Mutating a nanobody against a fungal ferroxidase

The target is a ferroxidase from Agaricomycetes: MSKYHDLADESMDRLLESLEEIVENAEGAEDWEVDYSSGVLTLKVGEHGTYVINKQPPNMQIWLSSPTSGPKRYDYSNDNGGVWFYARDNKSLKNLLEEELKVILGNPVDVQA

The starting nanobody, numbered sequentially along its chain: EVQLVESGGGVVQPGGSLRLSCAASGFTFSSYKMYWYRQAAGIERELIAAINPEDFTYYVDSVKGRFTISRDNSENTMYLQMNSLRAEDTGLYYCARLDDPGASGGGTDDDFSWGQGTLVTVSS

Modelled complex:
């Protein structure tokens, strides 16, 4: 198993587990759904649309399609404490999701990636 | 200016091995994603293998287990070790650098800086 796949799979699993907790417990997420299949995670956020998060092995990245802010392409970075980071908006995958989901729900959430 | 110079191509029988080199200059080599592409006659360039600054690697299924990408940052050189070569591996092999770290590696030729290519012929 390559270093990329080890790290990306661990991150996708943590992401799935934390999003499942949010979907199950967060006020306002009653009609949300999260699914992870074949390297593609989808998070349906009711009327706000759908986040799609997937591994992109040829680029050694994780890609996100946000219904609010559009596409993001994350590289793994040790320099930022071992996070998936997108240089163009200077944010990690974790930070982007926490910021956007906080706006949708009205309360902070904890996302792991 | 960015320069990528491939070498190591040649004629080899099926089952043989070759090692390609890509000498890089004009940029901070260790900071960029680097790629090997191949172009057979009458076909568009196809991705073969990639390596990023964290030494993560990617291989297409047709070469996985036979080809190994690596790099030596002290020599500013990327390598492709090709083993168990087959006739379908014949083609012009290009070294490429993804110019924008935030860009998709699946974009157009304009997203990359390219070398001149080195020819590999596998002939029985």
């Amino acid at each position: 198993m390559s270093k990329y796949h080890d790290l990306a799979d661990e991150s996708m699993d943590r992401l799935l587990e934390s999003l499942e907790e949010i979907v199950e417990n967060a006020e306002g997420a009653e009609d949300w759904e999260v699914d992870y299949s074949s390297g593609v995670l989808t998070l349906k956020v009711g009327e706000h649309g759908t986040y799609v998060i997937n591994k992109q092995p040829p680029n050694m990245q994780i890609w996100l399609s946000s219904p609010t802010s559009g596409p993001k392409r994350y590289d793994y970075s040790n320099d930022n404490g071992g996070v998936w980071f997108y240089a163009r908006d200077n944010k990690s995958l974790k930070n982007l999701l926490e910021e956007e989901l906080k706006v949708i729900l009205g309360n902070p959430v904890d996302v792991q990636a | 200016e960015v320069q990528l110079v491939e070498s190591g191509g040649g004629v080899v029988q099926p089952g043989g091995s070759l090692r390609l080199s890509c000498a890089a200059s004009g940029f901070t080599f260790s900071s960029y994603k680097m790629y090997w592409y191949r172009q057979a006659a009458g076909i568009e360039r196809e991705l073969i293998a990639a390596i990023n600054p964290e030494d993560f690697t990617y291989y297409v299924d047709s070469v996985k287990g036979r080809f190994t990408i690596s790099r030596d940052n002290s020599e500013n050189t990327m390598y492709l070790q090709m083993n168990s070569l087959r006739a379908e591996d014949t083609g012009l092999y290009y070294c490429a650098r993804l110019d924008d770290p935030g860009a998709s590696g699946g974009g157009t030729d304009d997203d990359f800086s390219w070398g001149q290519g080195t020819l590999v012929t596998v002939s029985s």

All structures here are computer models of the target with its binder, and the binding outcomes are predicted from them, not measured.

1. What does p.Phe56Tyr do by adding a hydroxyl to a ring in the binder's CDR2 loop? Prediction: The variant is expected to be a weaker binder than the starting design, which remains the template. Phe56 nestles against the target's helical Lys3, Tyr4 and Leu7 and its strand residues Met60 and Tyr76. With tyrosine, no reliable complex emerges, perhaps because this largely nonpolar patch accommodates a hydroxyl poorly.

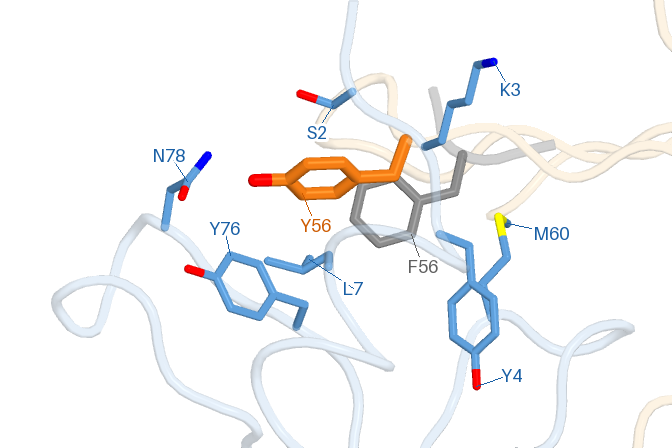
The mutation p.Phe56Tyr, old side chain in gray and new in orange, with target residues including Tyr4, Leu7, Met60 and Tyr76 in blue. In every panel, a dashed line is a polar contact in that particular model; the discussion ignores those that don't recur across predictions.

2. What happens when p.Gly107Leu gives a CDR3 glycine a branched side chain? Prediction: Modeled binding is greatly improved, and this variant becomes the template. Glycine has no lasting contact, whereas leucine rests on the target's Pro58 and Asn59, plausibly burying nonpolar surface. Binder Tyr35 also gains a hydrogen bond to the backbone of target Pro58, and the binder's Pro101 backbone gains one to target Gln61. Binder Ser104 stops packing against target Trp63.

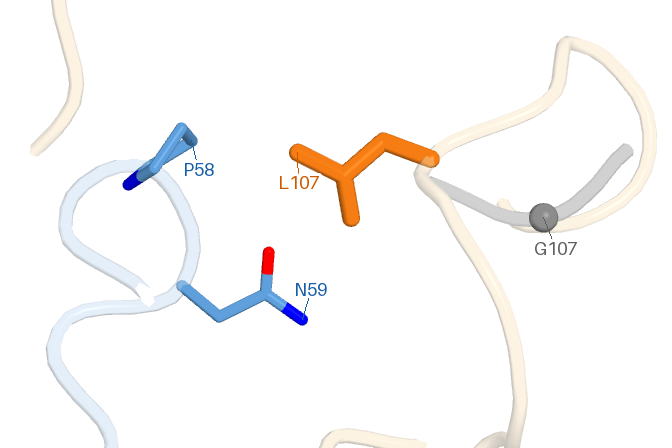
The mutation p.Gly107Leu beside target Pro58 and Asn59.

3. How does the longer, polar side chain of p.Ala103Gln fare in CDR3? Prediction: A much weaker binder is expected, so the template stays. Alanine only grazes target Arg73, and glutamine merely brushes target Asn59, Gln61 and Arg73. Such faint contacts do not explain the size of the loss.

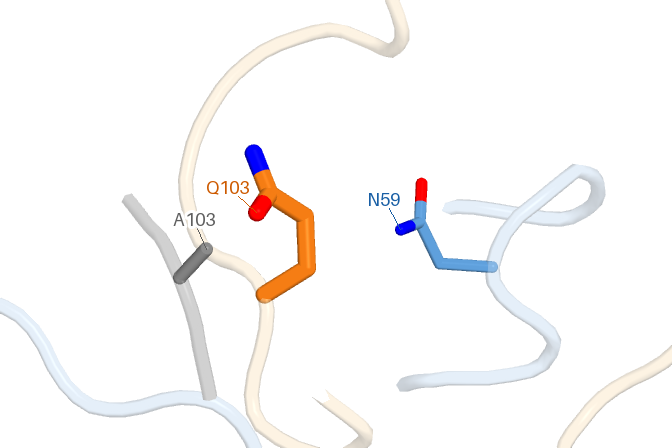
The mutation p.Ala103Gln with target Asn59.

4. What follows when p.Asn52Leu exchanges a CDR2 amide for a hydrocarbon of similar size? Prediction: Computed binding is sharply reduced, and the template keeps Asn52. The asparagine lies against target Met60, while the leucine variant cannot be placed with confidence. Leucine would seem a natural partner for methionine, so the amide's flat shape or polarity may matter more than hydrophobicity here.

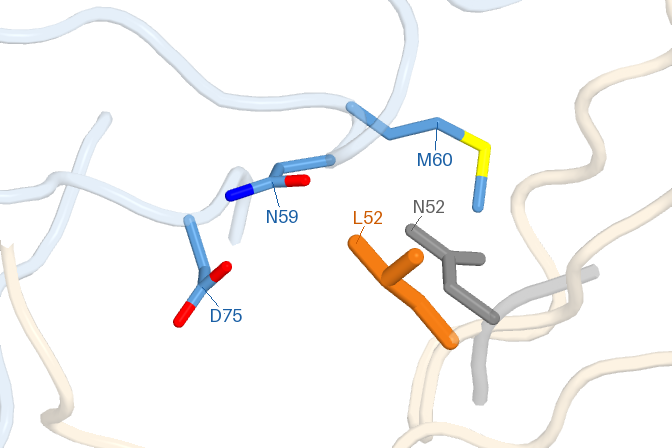
The mutation p.Asn52Leu with target Asn59, Met60 and Asp75.

5. What is the joint effect of p.Asn52Thr and p.Phe56Lys in CDR2 with p.Pro101Leu and p.Gly105Tyr in CDR3? Prediction: This is expected to be a far weaker binder, and none of the mutations is kept. In the template, Asn52 meets target Met60, Phe56 covers the patch around target Leu7, the Pro101 backbone bonds to target Gln61, and Gly105 skims target Trp63 and Arg73. The variant has no dependable binding arrangement. A charge in the nonpolar patch could contribute, but the effects cannot be separated.

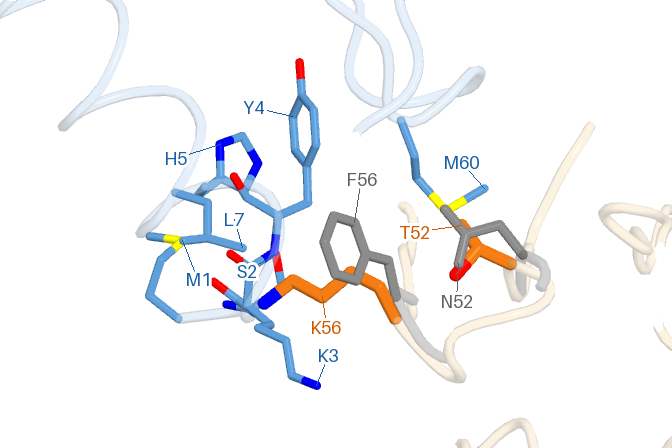
The mutations p.Phe56Lys and p.Asn52Thr, overlaid on the template's pose, with target residues including Tyr4, Leu7 and Met60.

6. What comes of p.Phe56Pro, which puts a small, rigid ring in CDR2? Prediction: A stronger binder is expected, and it takes over as the template. Proline still touches target Lys3, Tyr4, Leu7 and Met60, though no longer Tyr76. Binder Lys33 now meets target Met60, binder Ile51 meets target Met1, and binder Asp55 hydrogen-bonds to the backbone of target Ser2. The bond from binder Pro101 to target Gln61 disappears. Proline may stiffen the loop in a useful shape while keeping the contact nonpolar.

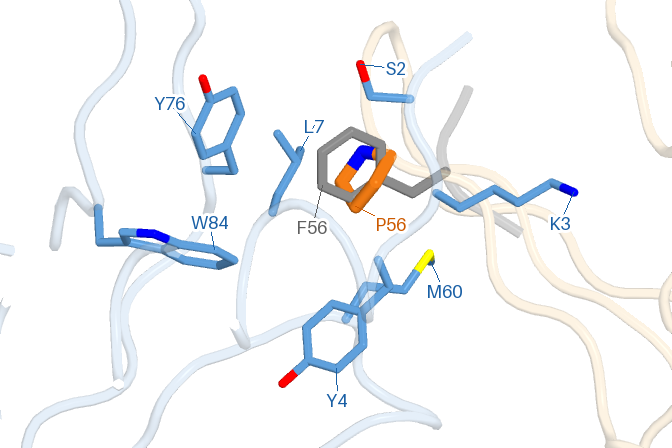
The mutation p.Phe56Pro amid target residues including Lys3, Tyr4, Leu7, Met60 and Tyr76.

7. How does p.Ala103Gln behave in CDR3 with Pro56 in the template? Prediction: Modeled binding is greatly reduced, and alanine stays. Ala103 lightly touches target Asn59, Trp63 and Arg73, while Gln103 hydrogen-bonds through its backbone to that same Asn59. The contacts leave the drop unexplained, but they show that a new hydrogen bond need not bring a net gain.

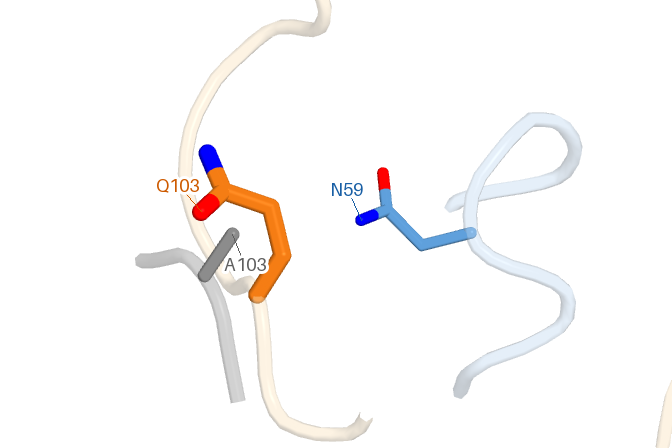
The mutation p.Ala103Gln shown beside target Asn59.

8. What if p.Lys33Phe trades a positive charge in CDR1 for an aromatic ring? Prediction: The result is expected to be a much weaker binder and is set aside. Lys33 forms a salt bridge with target Asp75, hydrogen-bonds to the backbone of target Asn59 and leans on target Met60. A phenyl ring can supply neither polar interaction, which probably explains why the variant finds no convincing position on the target.

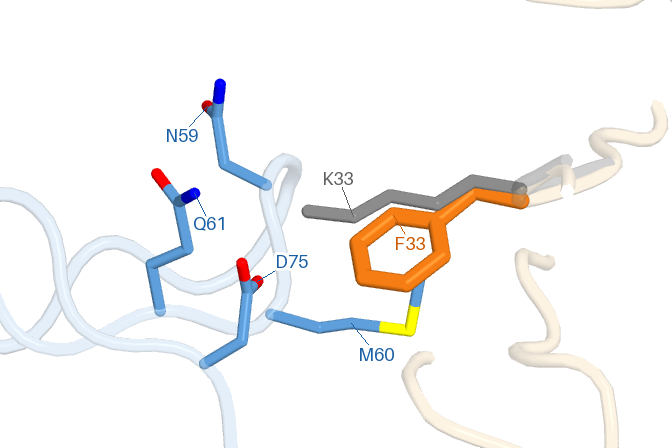
The mutation p.Lys33Phe, overlaid on the template's pose, with target Asn59, Met60, Gln61 and Asp75.

9. What does p.Tyr35Ala do by shortening a CDR1 side chain to a methyl group? Prediction: Computed binding is steeply reduced, leaving the template as it is. Tyr35 hydrogen-bonds to the backbone of target Pro58, and with alanine the modeled complex is uncertain. The likely cause is the loss of both the hydroxyl and the ring that positions it.

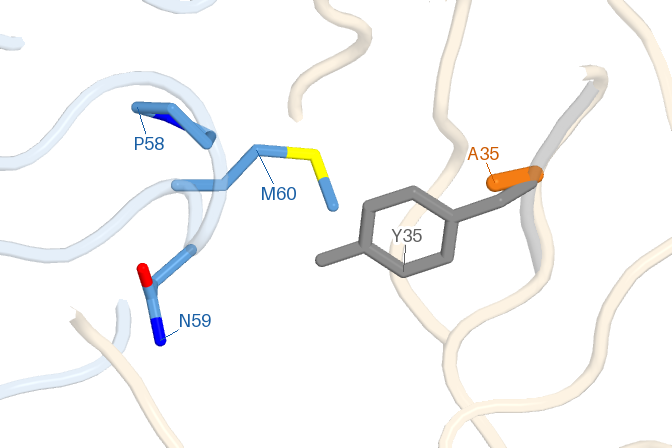
The mutation p.Tyr35Ala, overlaid on the template's pose, with target Pro58, Asn59 and Met60.

10. How does CDR3 respond to the aromatic ring of p.Ser104Phe? Prediction: A weaker binder is expected, so serine is retained. Ser104 makes only glancing contact with target Trp63 and Arg73. Phenylalanine settles against that tryptophan, and the binder's Gly102 backbone gains a hydrogen bond to target Arg73. These apparent gains do not account for the outcome, though fitting a bulky ring into the loop may carry a cost.

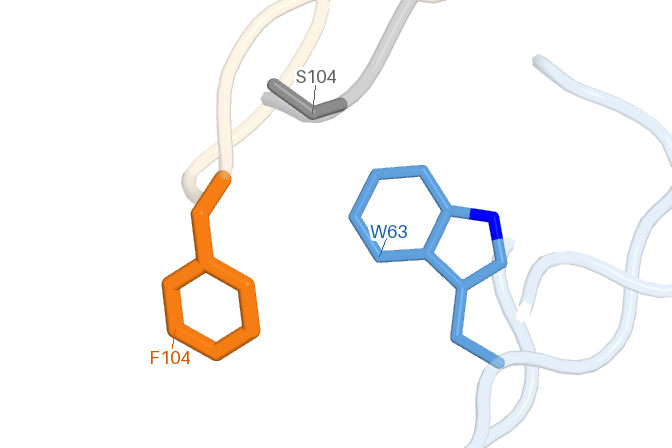
The mutation p.Ser104Phe with target Trp63, the template overlaid on the variant's pose.

11. What happens when p.Ile51Asp brings a negative charge into CDR2? Prediction: Modeled binding is greatly reduced, and the template keeps isoleucine. Ile51 contacts target Met1, whereas the aspartate variant yields no trustworthy complex. This position often faces into an antibody domain, so a charge might disturb the support for CDR2 as well as the nonpolar contact.

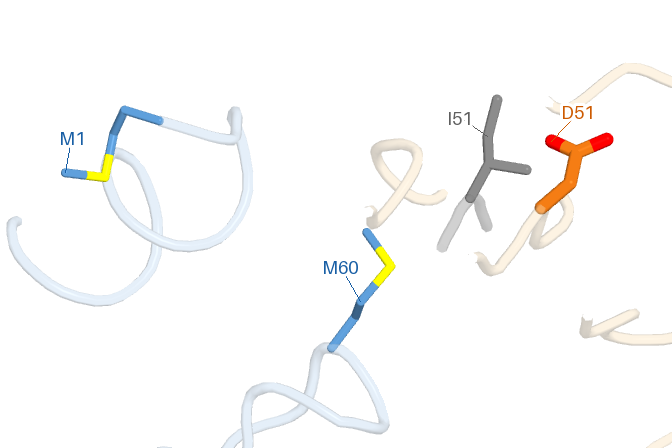
The mutation p.Ile51Asp with target Met1 and Met60.

12. What results from combining p.Glu54Ile and p.Pro56Phe in CDR2 with p.Pro101Asn and p.Ala103Gln in CDR3? Prediction: The combination is expected to be a stronger binder and becomes the template. Glu54's hydrogen bond to target Asn78 gives way to Ile54 packing against target Tyr76, which the restored Phe56 also reaches while keeping proline's partners. Asn101 grazes target Gln61, as Pro101 does, and also target Asp75. Gln103 replaces alanine's faint contacts by lying against target Tyr86 and Arg88, its backbone hydrogen-bonded to that tyrosine. The binder's Gly102 backbone gains a bond to target Gln61, while binder Lys33, Leu47 and Ile51 lose their packing against target Met60, Pro58 and Met1, respectively. Removing Pro101 may let glutamine, unfavorable on its own, reach a new site, but no single mutation can be credited.

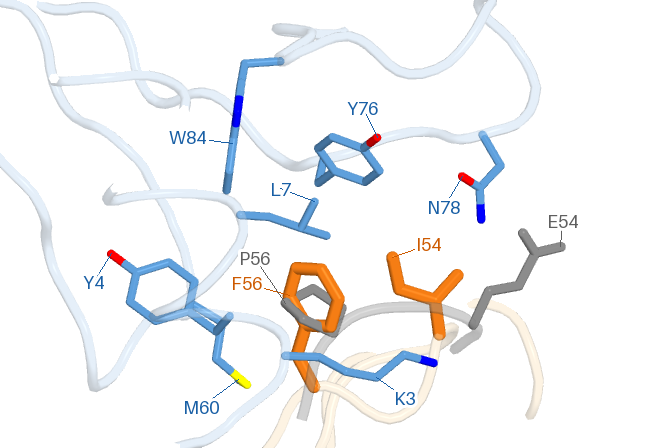
The mutations p.Pro56Phe and p.Glu54Ile with target residues including Tyr4, Met60, Tyr76 and Asn78.

13. What is the effect of lengthening a CDR2 side chain through p.Ala50Met? Prediction: A far weaker binder is expected, and the mutation is dropped. Ala50 just reaches target Pro58 and Met60, and the methionine variant has no well-defined placement. There may be too little room between the proteins for a long side chain.

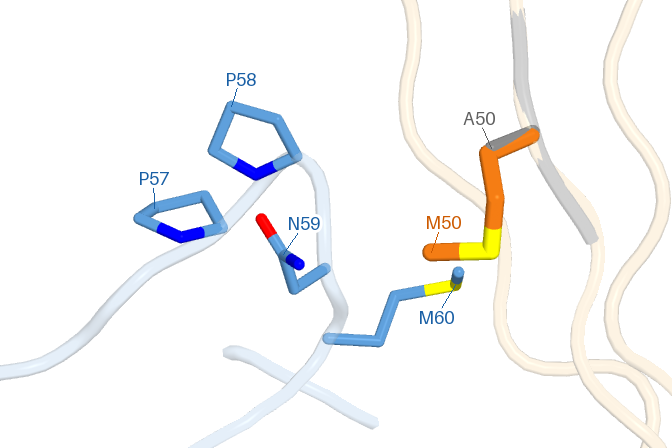
The mutation p.Ala50Met, overlaid on the template's pose, with target Pro57, Pro58, Asn59 and Met60.

14. How does p.Lys33His, placing an imidazole in CDR1, compare with the template? Prediction: Computed binding is reduced, so lysine stays. Histidine preserves the bond to the backbone of target Asn59, but the salt bridge to target Asp75 becomes a hydrogen bond. Binder Tyr58 gains contact with target Met60, the backbone bond to target Gln61 shifts from binder Gly102 to Asn101, and binder Ser104 loses its backbone bond to target Arg73. Mostly neutral histidine seems to replace lysine's chemistry only in part.

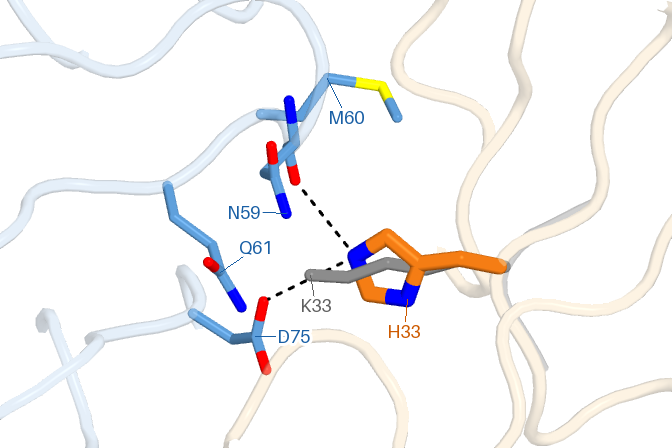
The mutation p.Lys33His with target Asn59, Met60, Gln61 and Asp75.

15. What does p.Asn52Thr do in CDR2 on its own? Prediction: Modeled binding is sharply reduced, and the template stands. Asn52 sits against target Met60, but threonine leaves the binder's position unresolved. Since polar threonine and nonpolar leucine both fare badly, asparagine's particular geometry probably matters, perhaps in shaping the loop.

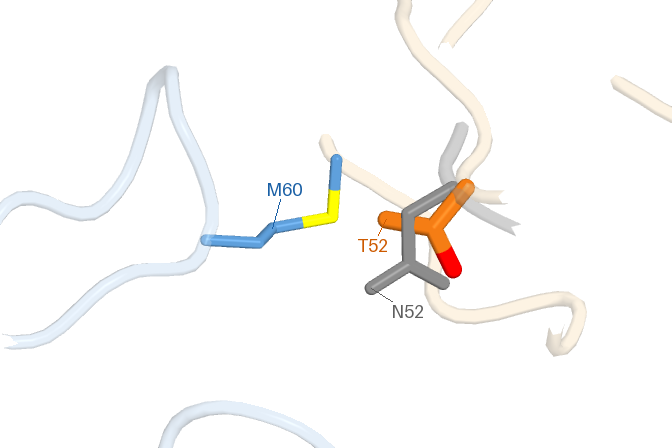
The mutation p.Asn52Thr beside target Met60.

16. What happens with p.Tyr35Thr in CDR1, p.Asn52Tyr in CDR2, and p.Ser104Tyr and p.Leu107Met in CDR3 together? Prediction: The variant is expected to be a much weaker binder and is not adopted. In the template, Tyr35 bonds to the backbone of target Pro58, Asn52 touches target Met60, the Ser104 backbone bonds to target Arg73, and Leu107 covers target Pro58 and Asn59. The variant gives no credible complex. This fits the sensitivity already seen at binder positions 35, 52 and 104 without isolating a cause.

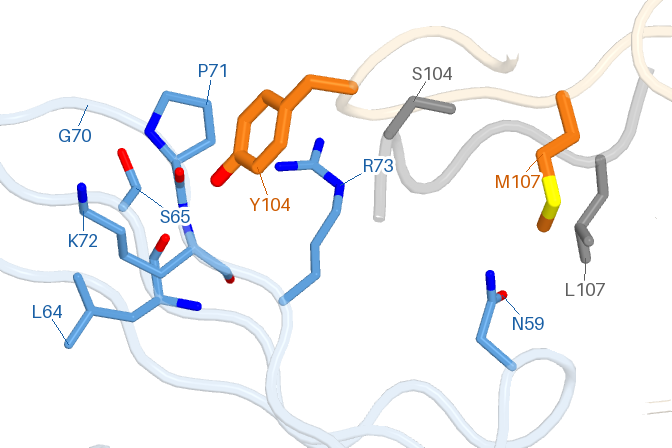
The mutations p.Ser104Tyr and p.Leu107Met, overlaid on the template's pose, with target residues including Asn59 and Arg73.

The best design overall comes from trial 12 and is expected to be a much stronger binder than the start. It carries p.Glu54Ile, p.Pro101Asn, p.Ala103Gln and p.Gly107Leu, with position 56 back at phenylalanine.

Its sequence is: EVQLVESGGGVVQPGGSLRLSCAASGFTFSSYKMYWYRQAAGIERELIAAINPIDFTYYVDSVKGRFTISRDNSENTMYLQMNSLRAEDTGLYYCARLDDNGQSGGLTDDDFSWGQGTLVTVSS

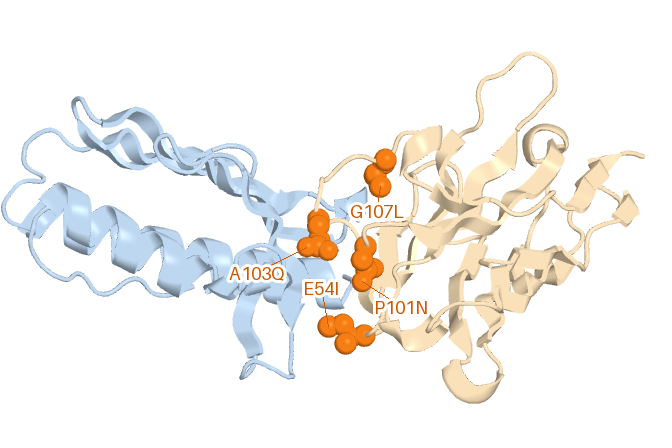
The whole final complex, with the target pale blue, the binder pale orange and side chains that differ from the start as orange spheres.

Against this target, the predictions favor polar anchors in CDR1 flanked by nonpolar packing. Binder position 33 is best served by a positively charged lysine reaching target Asp75 and the Asn59 backbone, and position 35 by a tyrosine reaching the backbone of target Pro58. In CDR2 they favor Asn52 against target Met60 and a nonpolar ring at position 56, phenylalanine or proline, on the patch around target Tyr4 and Leu7. Binder Ile54 on target Tyr76 and binder Tyr58 on target Pro57 and Pro58 complete this surface, though neither is tested alone.

In CDR3, the clearest predicted gain comes from a leucine at position 107, covering target Pro58 and Asn59. The backbones of binder residues 102, 103 and 104 add hydrogen bonds to target Gln61, Tyr86 and Arg73, respectively, with Gln103 favored only alongside its companion mutations. The predictions argue against bulk at binder positions 50 and 104, a negative charge at 51, a ring hydroxyl at 56, and replacing Lys33, Tyr35 or Asn52.